The target is the urease accessory protein UreE from Bacillales.

Target sequence: MIIEKVVTNIEKMDQEEIKKRHIEKVYLESAHLVKRIQRVKTDHGNELGIRLKEPKDLLAGDVLHMDDKNMIIIDVLTDDLLVISPRSIKEMGTIAHQLGNRHLPAQFEENDMLVQYDYLVEELLQELEIPYKREDRKVKQAFRHIGHSHG

Starting minibinder sequence: QEDDSPVFSPAEMRLIARVRREGMGDPDFIAEAREFFGATDDPASDRRAAARLLAWWIRLYVRQYRREQRERRRRQ

In silico complex, binder last:
Amino acid sequence: MIIEKVVTNIEKMDQEEIKKRHIEKVYLESAHLVKRIQRVKTDHGNELGIRLKEPKDLLAGDVLHMDDKNMIIIDVLTDDLLVISPRSIKEMGTIAHQLGNRHLPAQFEENDMLVQYDYLVEELLQELEIPYKREDRKVKQAFRHIGHSHG
Amino acid sequence: QEDDSPVFSPAEMRLIARVRREGMGDPDFIAEAREFFGATDDPASDRRAAARLLAWWIRLYVRQYRREQRERRRRQ
Repeated sequence: MIIEKVVTNIEKMDQEEIKKRHIEKVYLESAHLVKRIQRVKTDHGNELGIRLKEPKDLLAGDVLHMDDKNMIIIDVLTDDLLVISPRSIKEMGTIAHQLGNRHLPAQFEENDMLVQYDYLVEELLQELEIPYKREDRKVKQAFRHIGHSHG
Repeated sequence: QEDDSPVFSPAEMRLIARVRREGMGDPDFIAEAREFFGATDDPASDRRAAARLLAWWIRLYVRQYRREQRERRRRQ
């Protein structure tokens, strides 16, 4: 099967529409969400060719195929993360500026900054006494390196 | 399986030619081939890697085409 576009995302679907279908999964590392063209295999052993017509990142929960009885979705494997929880704008500004100067990709939630685990980043957080935890988490989107683009 | 036969019809040969041309003309396809088969300093190596990746994609395109043809015949 050849996938040329994402149909939808499960976050946009009604639960009743999801429940009435058998779910087949493609497990991807978060780093592979940026690949417009890739060969994948589902958890049922089905081979798929992903060849997106537009330069668009895949997301966790993206529906690659859907019919009346079945759907194929992306499930992202866990990343080893530093979840940084600054207590103030000053702490957030300090750590974001220093990691930005190192060109480290980051994602942001309401109160947290997420980066991939790096022992030097952990040492910096300890030195600055900025609250953080290390955990395995599934991200919704790829971490993108600064200076790399879809062009 | 029937969809995996290595003997191609004239219509299938036209499909294969199109898939090959579109793949070799796509920089992102070339990049995927380099990543999967290993990067080299040699442009000819890139074309060999792309040709190897095309073999896998061609099997998928032909398999899908054959399924669609069977479904069309069954509805007639």

Every structure and binding outcome here comes from prediction, and none has been measured.

Step 1 changes the binder's tryptophan 56 to tyrosine, and the variant comes out behind the starting design in the prediction. Trp56, on helix 3, lies against the target's Arg39 and Gly49, whereas tyrosine holds only Arg39. Its polar hydroxyl may suit this patch poorly. The starting design remains the parent, the best design so far, on which each change is made.

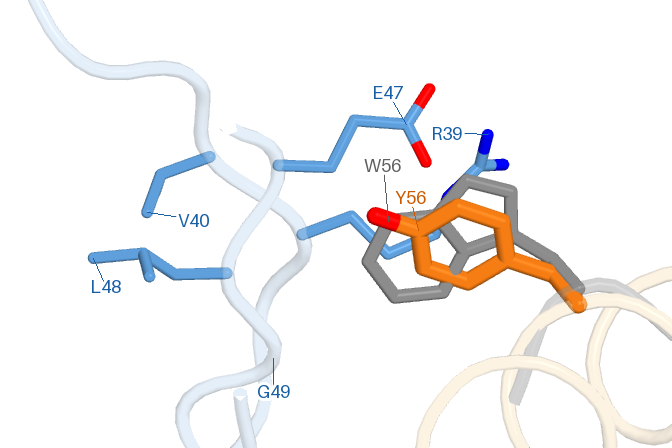
Tryptophan 56 to tyrosine, with the old side chain gray, the new one orange, and target Arg39, Val40, Glu47, Leu48 and Gly49 blue. In every panel, a dashed line is a polar contact in that particular model; a bond that most other predictions lack is treated as absent in the text.

In step 2, glutamine 69 to glutamate is predicted to be neutral. Neither side chain at this helix 3 position touches the target steadily, which probably explains why the added charge matters so little. The parent keeps Gln69.

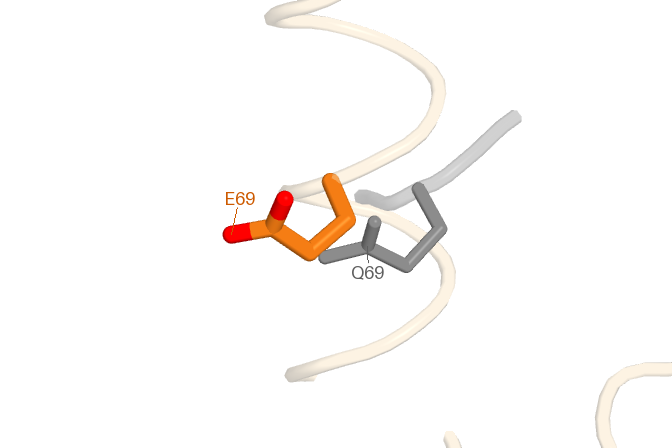
Glutamine 69 to glutamate, with no target residue near enough to draw.

Step 3 changes tryptophan 57 to phenylalanine, and predicted binding is improved. From helix 3, both rings reach the target's Ile2, Ile37, Gly49, Ile50 and Arg51. The smaller ring, which lacks a polar NH, may fit more comfortably among the isoleucines. Target Arg51 also trades a salt bridge with binder Asp26 for one with Glu22. This variant becomes the parent.

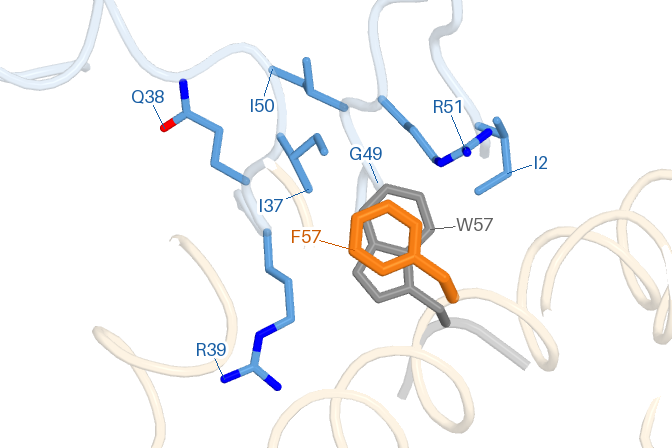
Tryptophan 57 to phenylalanine, among target Ile2, Ile37, Gly49, Ile50 and Arg51.

Step 4, glutamate 32 to phenylalanine, is predicted to be severely damaging. Glu32, on helix 2, forms a salt bridge with the target's Lys35 and rests against its Ile37. With phenylalanine the binder cannot be placed reliably, so the lost charge pair is only a plausible cause. Glu32 stays.

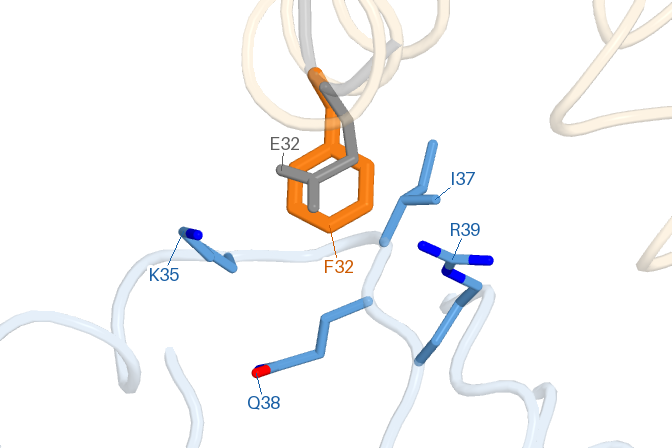
Glutamate 32 to phenylalanine, overlaid on the parent's pose beside target Lys35, Ile37, Gln38 and Arg39.

Step 5 changes glutamine 64 to leucine, leaving the design much less likely to bind, by the model. The amide of Gln64, on helix 3, hydrogen bonds to the backbone of target Ile2. Leucine cannot make that bond, which may be why no dependable complex emerges. The change is dropped.

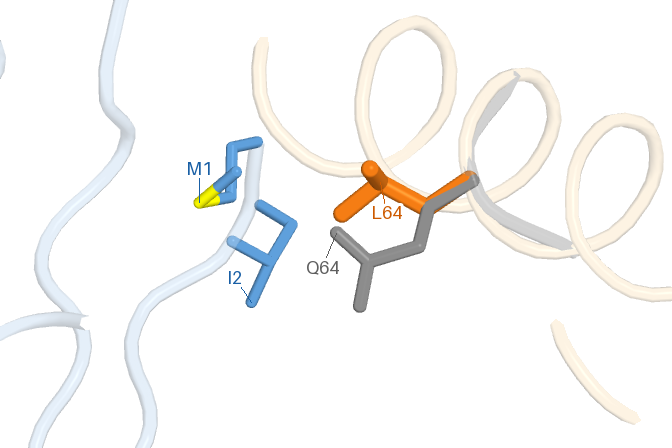
Glutamine 64 to leucine, overlaid on the parent's pose near target Met1 and Ile2.

In step 6, phenylalanine 29 to leucine comes out far behind in the prediction. Phe29, on helix 2, sits against target Ile37, while the variant's placement is too uncertain to read. Since leucine is also hydrophobic, the ring's size or shape seems to matter. Phe29 is retained.

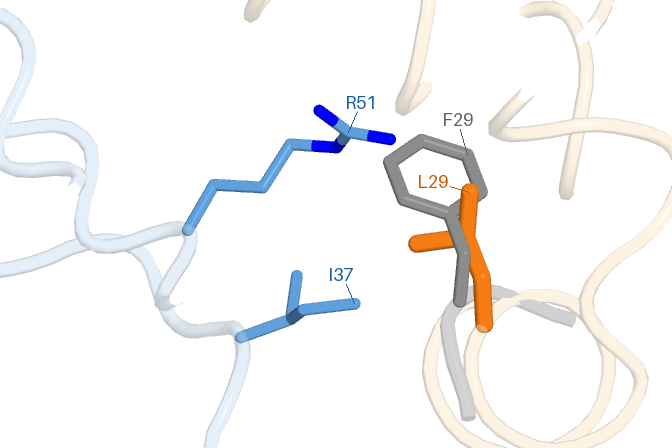
Phenylalanine 29 to leucine, superposed on the parent's pose with target Ile37 and Arg51.

Step 7, glycine 23 to leucine, is predicted to be beneficial. Gly23, on helix 1, only grazes target Arg51, while leucine settles against it, plausibly covering the arginine's hydrocarbon stem. Binder Phe57 gives up its own contact with that arginine, and binder Glu32 picks up target Gln38. Leu23 is carried forward.

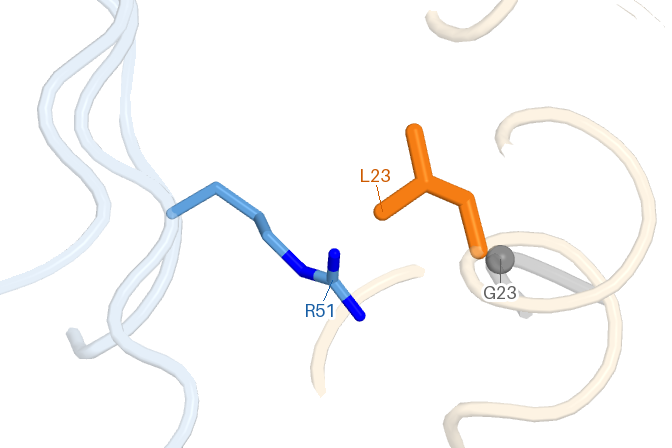
Glycine 23 to leucine, next to target Arg51.

Step 8 combines aspartate 26 to leucine with glutamate 32 to lysine, and predicted binding is sharply reduced. In the parent, the loop residue Asp26 pairs with target Arg36, and Glu32 with target Lys35. The variant has no trustworthy placement. Removing both acids and facing a basic loop with lysine probably turns attraction into repulsion, though the changes cannot be judged separately. Neither is kept.

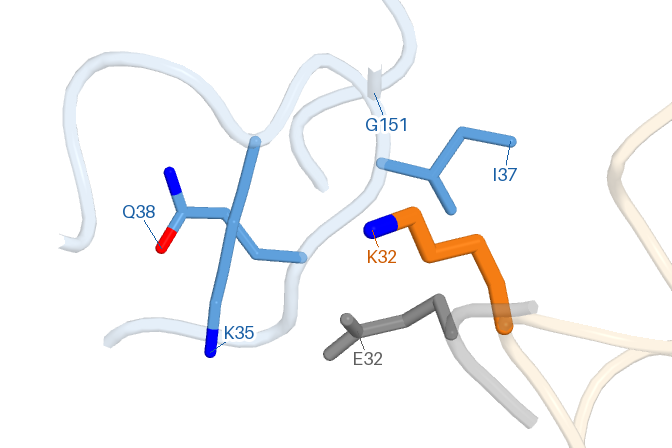
Glutamate 32 to lysine, with target Lys35, Ile37, Gln38 and Gly151.

In step 9, tryptophan 56 to phenylalanine is predicted to be tolerated, with no clear gain. Both rings cover the target's Arg39, Glu47, Leu48 and Gly49. A single ring thus appears sufficient, hinting that the hydroxyl was tyrosine's difficulty in step 1, although that parent was different. The parent keeps Trp56.

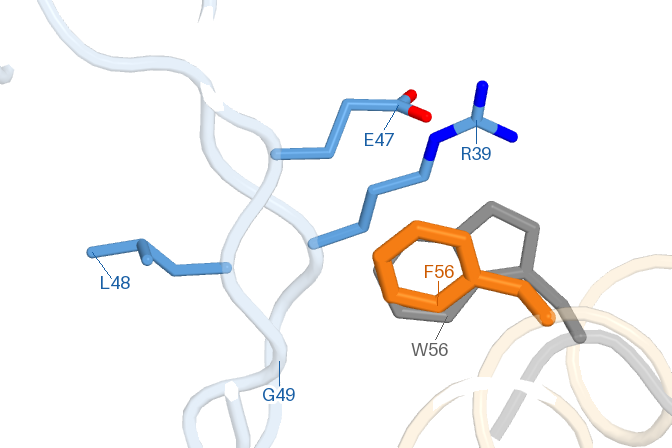
Tryptophan 56 to phenylalanine, against target Arg39, Glu47, Leu48 and Gly49.

Step 10 changes phenylalanine 37 to tyrosine and comes out ahead in the prediction. The binder's Phe37, on helix 2, hardly reaches target Arg39, whereas tyrosine hydrogen bonds to it. The added hydroxyl likely spans the gap and gives the guanidinium group a partner. Tyr37 joins the parent.

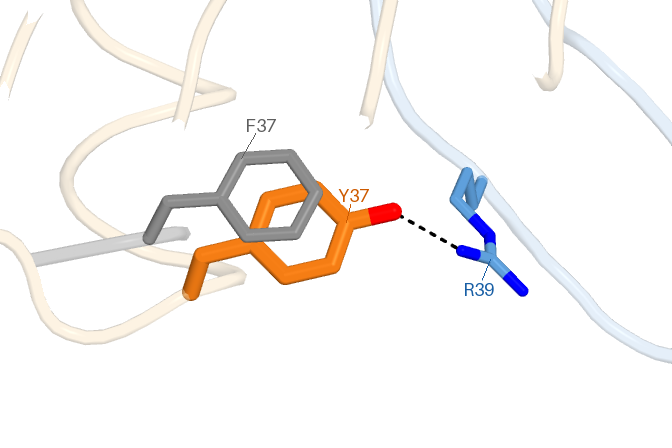
Phenylalanine 37 to tyrosine, beside target Arg39.

Step 11 pairs aspartate 46 to isoleucine with tryptophan 56 to phenylalanine, a combination predicted to be advantageous. Binder position 46, on helix 3, has no lasting target contact in either form, and Phe56 keeps tryptophan's partners. Elsewhere, binder Asp28 meets target Ile37, Glu32 gains a hydrogen bond to the backbone of target Arg39, and Glu35 gains one to target His32. Binder Arg18 also ceases to crowd the target's like-charged Arg51 and Lys53. The benefit may therefore be indirect. Phe56 alone is neutral on an earlier parent, but Ile46 is not tested alone, so credit stays with the pair. Both are carried forward.

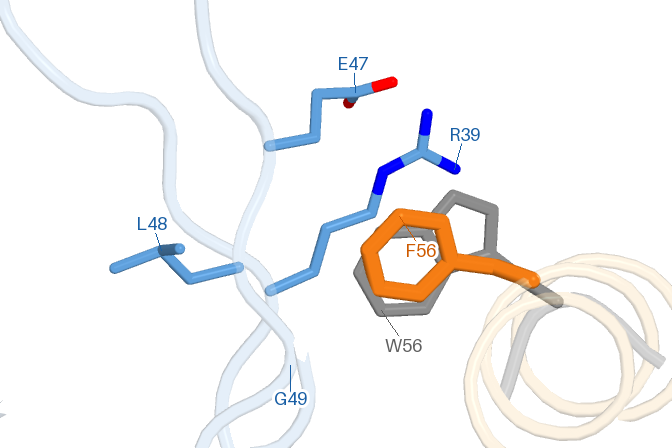
Tryptophan 56 to phenylalanine, with target Arg39, Glu47, Leu48 and Gly49 around it.

Step 12, aspartate 28 to leucine plus tyrosine 61 to glycine, is predicted to be strongly deleterious. Leu28, on helix 2, touches target Arg36 but cannot replace aspartate's salt bridge to it. Tyr61, on helix 3, lies against the target's Ile2 and Arg51 and hydrogen bonds to its Glu4 and Arg51, while glycine merely brushes Ile2 and may loosen the helix. Either loss could contribute, and both changes are discarded.

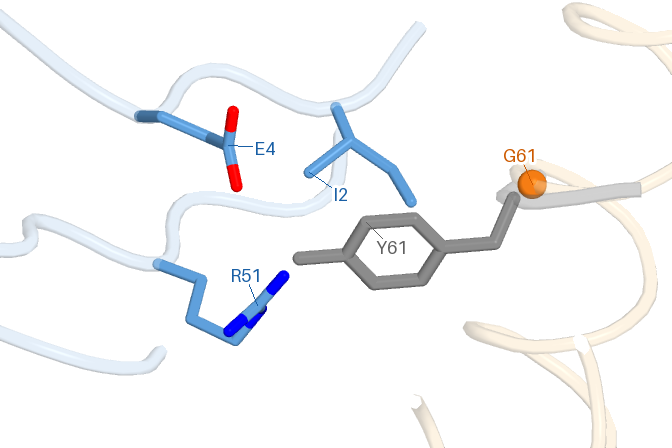
Tyrosine 61 to glycine, with target Ile2, Glu4 and Arg51.

In step 13, aspartate 28 to glycine and phenylalanine 29 to tyrosine together reduce predicted binding. Gly28 loses the salt bridge to target Arg36 and scarcely meets target Ile37, while Tyr29 preserves the ring's contact with Ile37. The missing acid is a reasonable suspect, but a cost from the hydroxyl cannot be excluded. The parent stands.

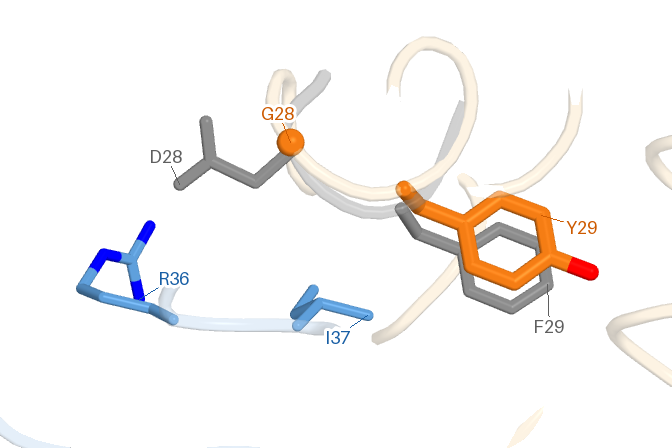
Aspartate 28 to glycine and phenylalanine 29 to tyrosine, near target Arg36 and Ile37.

Step 14 changes leucine 60 to tyrosine, and predicted binding is essentially unchanged. Both side chains reach from helix 3 to target Ile2, and tyrosine also touches target Glu47. That extra contact apparently adds little, and Leu60 stays.

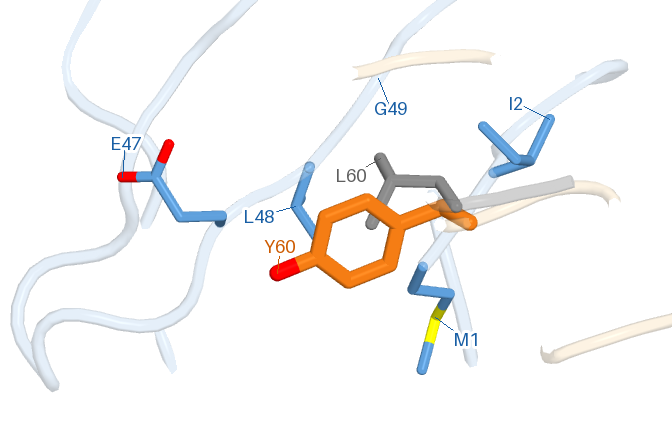
Leucine 60 to tyrosine, with target Met1, Ile2, Glu47, Leu48 and Gly49.

Step 15, methionine 24 to leucine with glycine 25 to proline, comes out about level in the prediction. These positions at the end of helix 1 make no persistent target contact before or after, which may be why even proline is accommodated. Neither change is adopted.

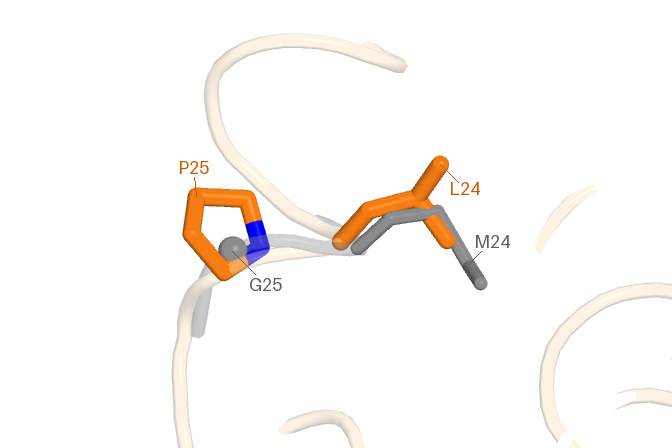
Methionine 24 to leucine and glycine 25 to proline, with no target residue close enough to show.

In step 16, phenylalanine 36 to tyrosine is predicted to be neutral. The helix 2 ring still leans on target Arg39 and now hydrogen bonds to it too. In the parent that arginine already has a partner in binder Tyr37, so another may be worth little. Phe36 remains.

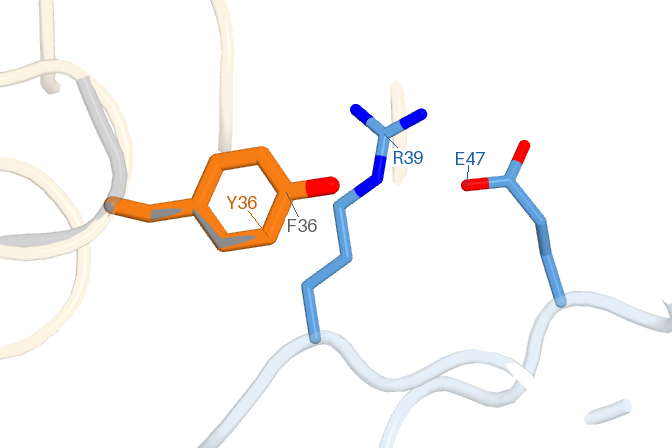
Phenylalanine 36 to tyrosine, beside target Arg39 and Glu47.

Step 17 changes glutamate 32 to isoleucine, and by the model the variant is far less likely to bind. Isoleucine still touches target Ile37 but loses the salt bridge to Lys35, the contact with Gln38 and the backbone hydrogen bond to Arg39. Binder Asp28 and Glu35 also let go of target Ile37 and His32, respectively. As with phenylalanine, hydrophobic bulk seems no substitute for the carboxylate. The change is rejected.

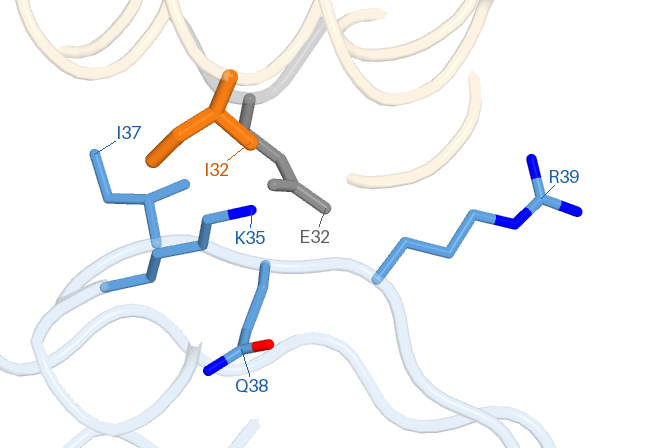
Glutamate 32 to isoleucine, with target Lys35, Ile37, Gln38 and Arg39.

Step 18 joins glutamate 32 to methionine with leucine 60 to aspartate, and predicted binding is greatly reduced. Methionine stays against the target's Ile37 and Gln38 but makes none of glutamate's polar bonds. Asp60 gains a hydrogen bond to the backbone of target Met1, yet sets a charge against the hydrophobic Ile2. The result fits a need for Glu32, though either change may contribute. Both are dropped.

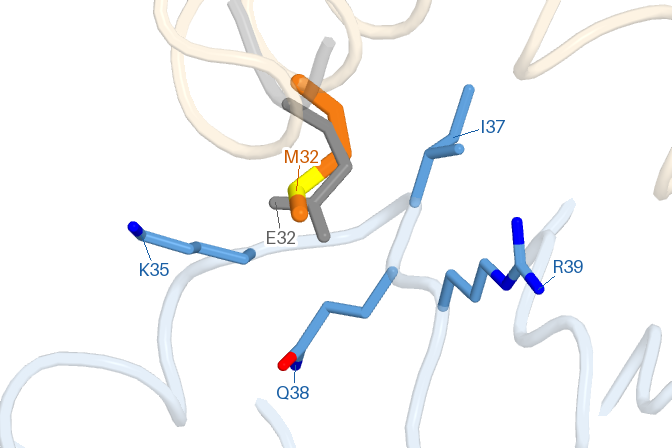
Glutamate 32 to methionine, alongside target Lys35, Ile37, Gln38 and Arg39.

The best design overall is the one from step 11, which carries Leu23, Tyr37, Ile46, Phe56 and Phe57 and comes out far ahead of the start in the prediction, with a confidently modelled interface.

Final sequence: QEDDSPVFSPAEMRLIARVRRELMGDPDFIAEAREFYGATDDPASIRRAAARLLAFFIRLYVRQYRREQRERRRRQ

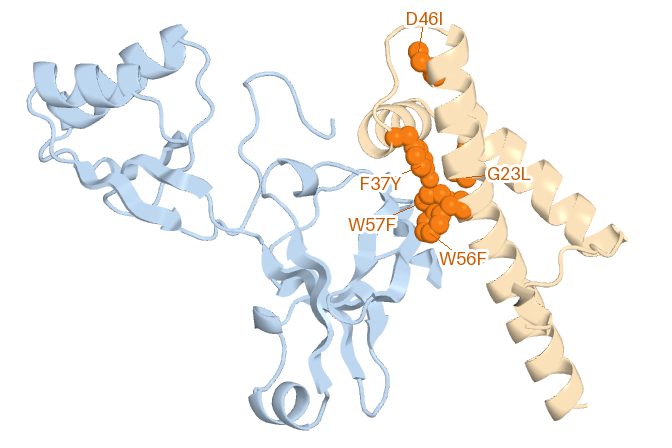
The whole final complex, with the target pale blue, the binder pale orange and the side chains that differ from the start as orange spheres.

The predictions favor a binder that meets UreE's basic Lys35 and Arg36 loop with acids: Asp26, Asp28, Glu32 and Glu35. The evidence is strongest for Glu32, since every variant lacking it falls far behind.

Over the target's strands they favor well-fitted hydrophobic side chains: Phe29 on target Ile37, phenylalanine rather than tryptophan at 57 among the isoleucines, phenylalanine or tryptophan at 56, and leucine or tyrosine at 60 on target Ile2. The strand arginines take both packing and polar partners. Target Arg39 is met by binder Tyr37, Leu53 and phenylalanine or tyrosine at 36, and target Arg51 by binder Leu23, Glu22 and Tyr61.

The predictions disfavor tyrosine at binder position 56 and leucine at 29 or 64, although Gln64's early backbone bond is not among the final contacts. Removing Asp26, Asp28 or Tyr61 also looks risky, on evidence from paired changes only. Changes at binder positions 24, 25 and 69, away from the interface, make little predicted difference.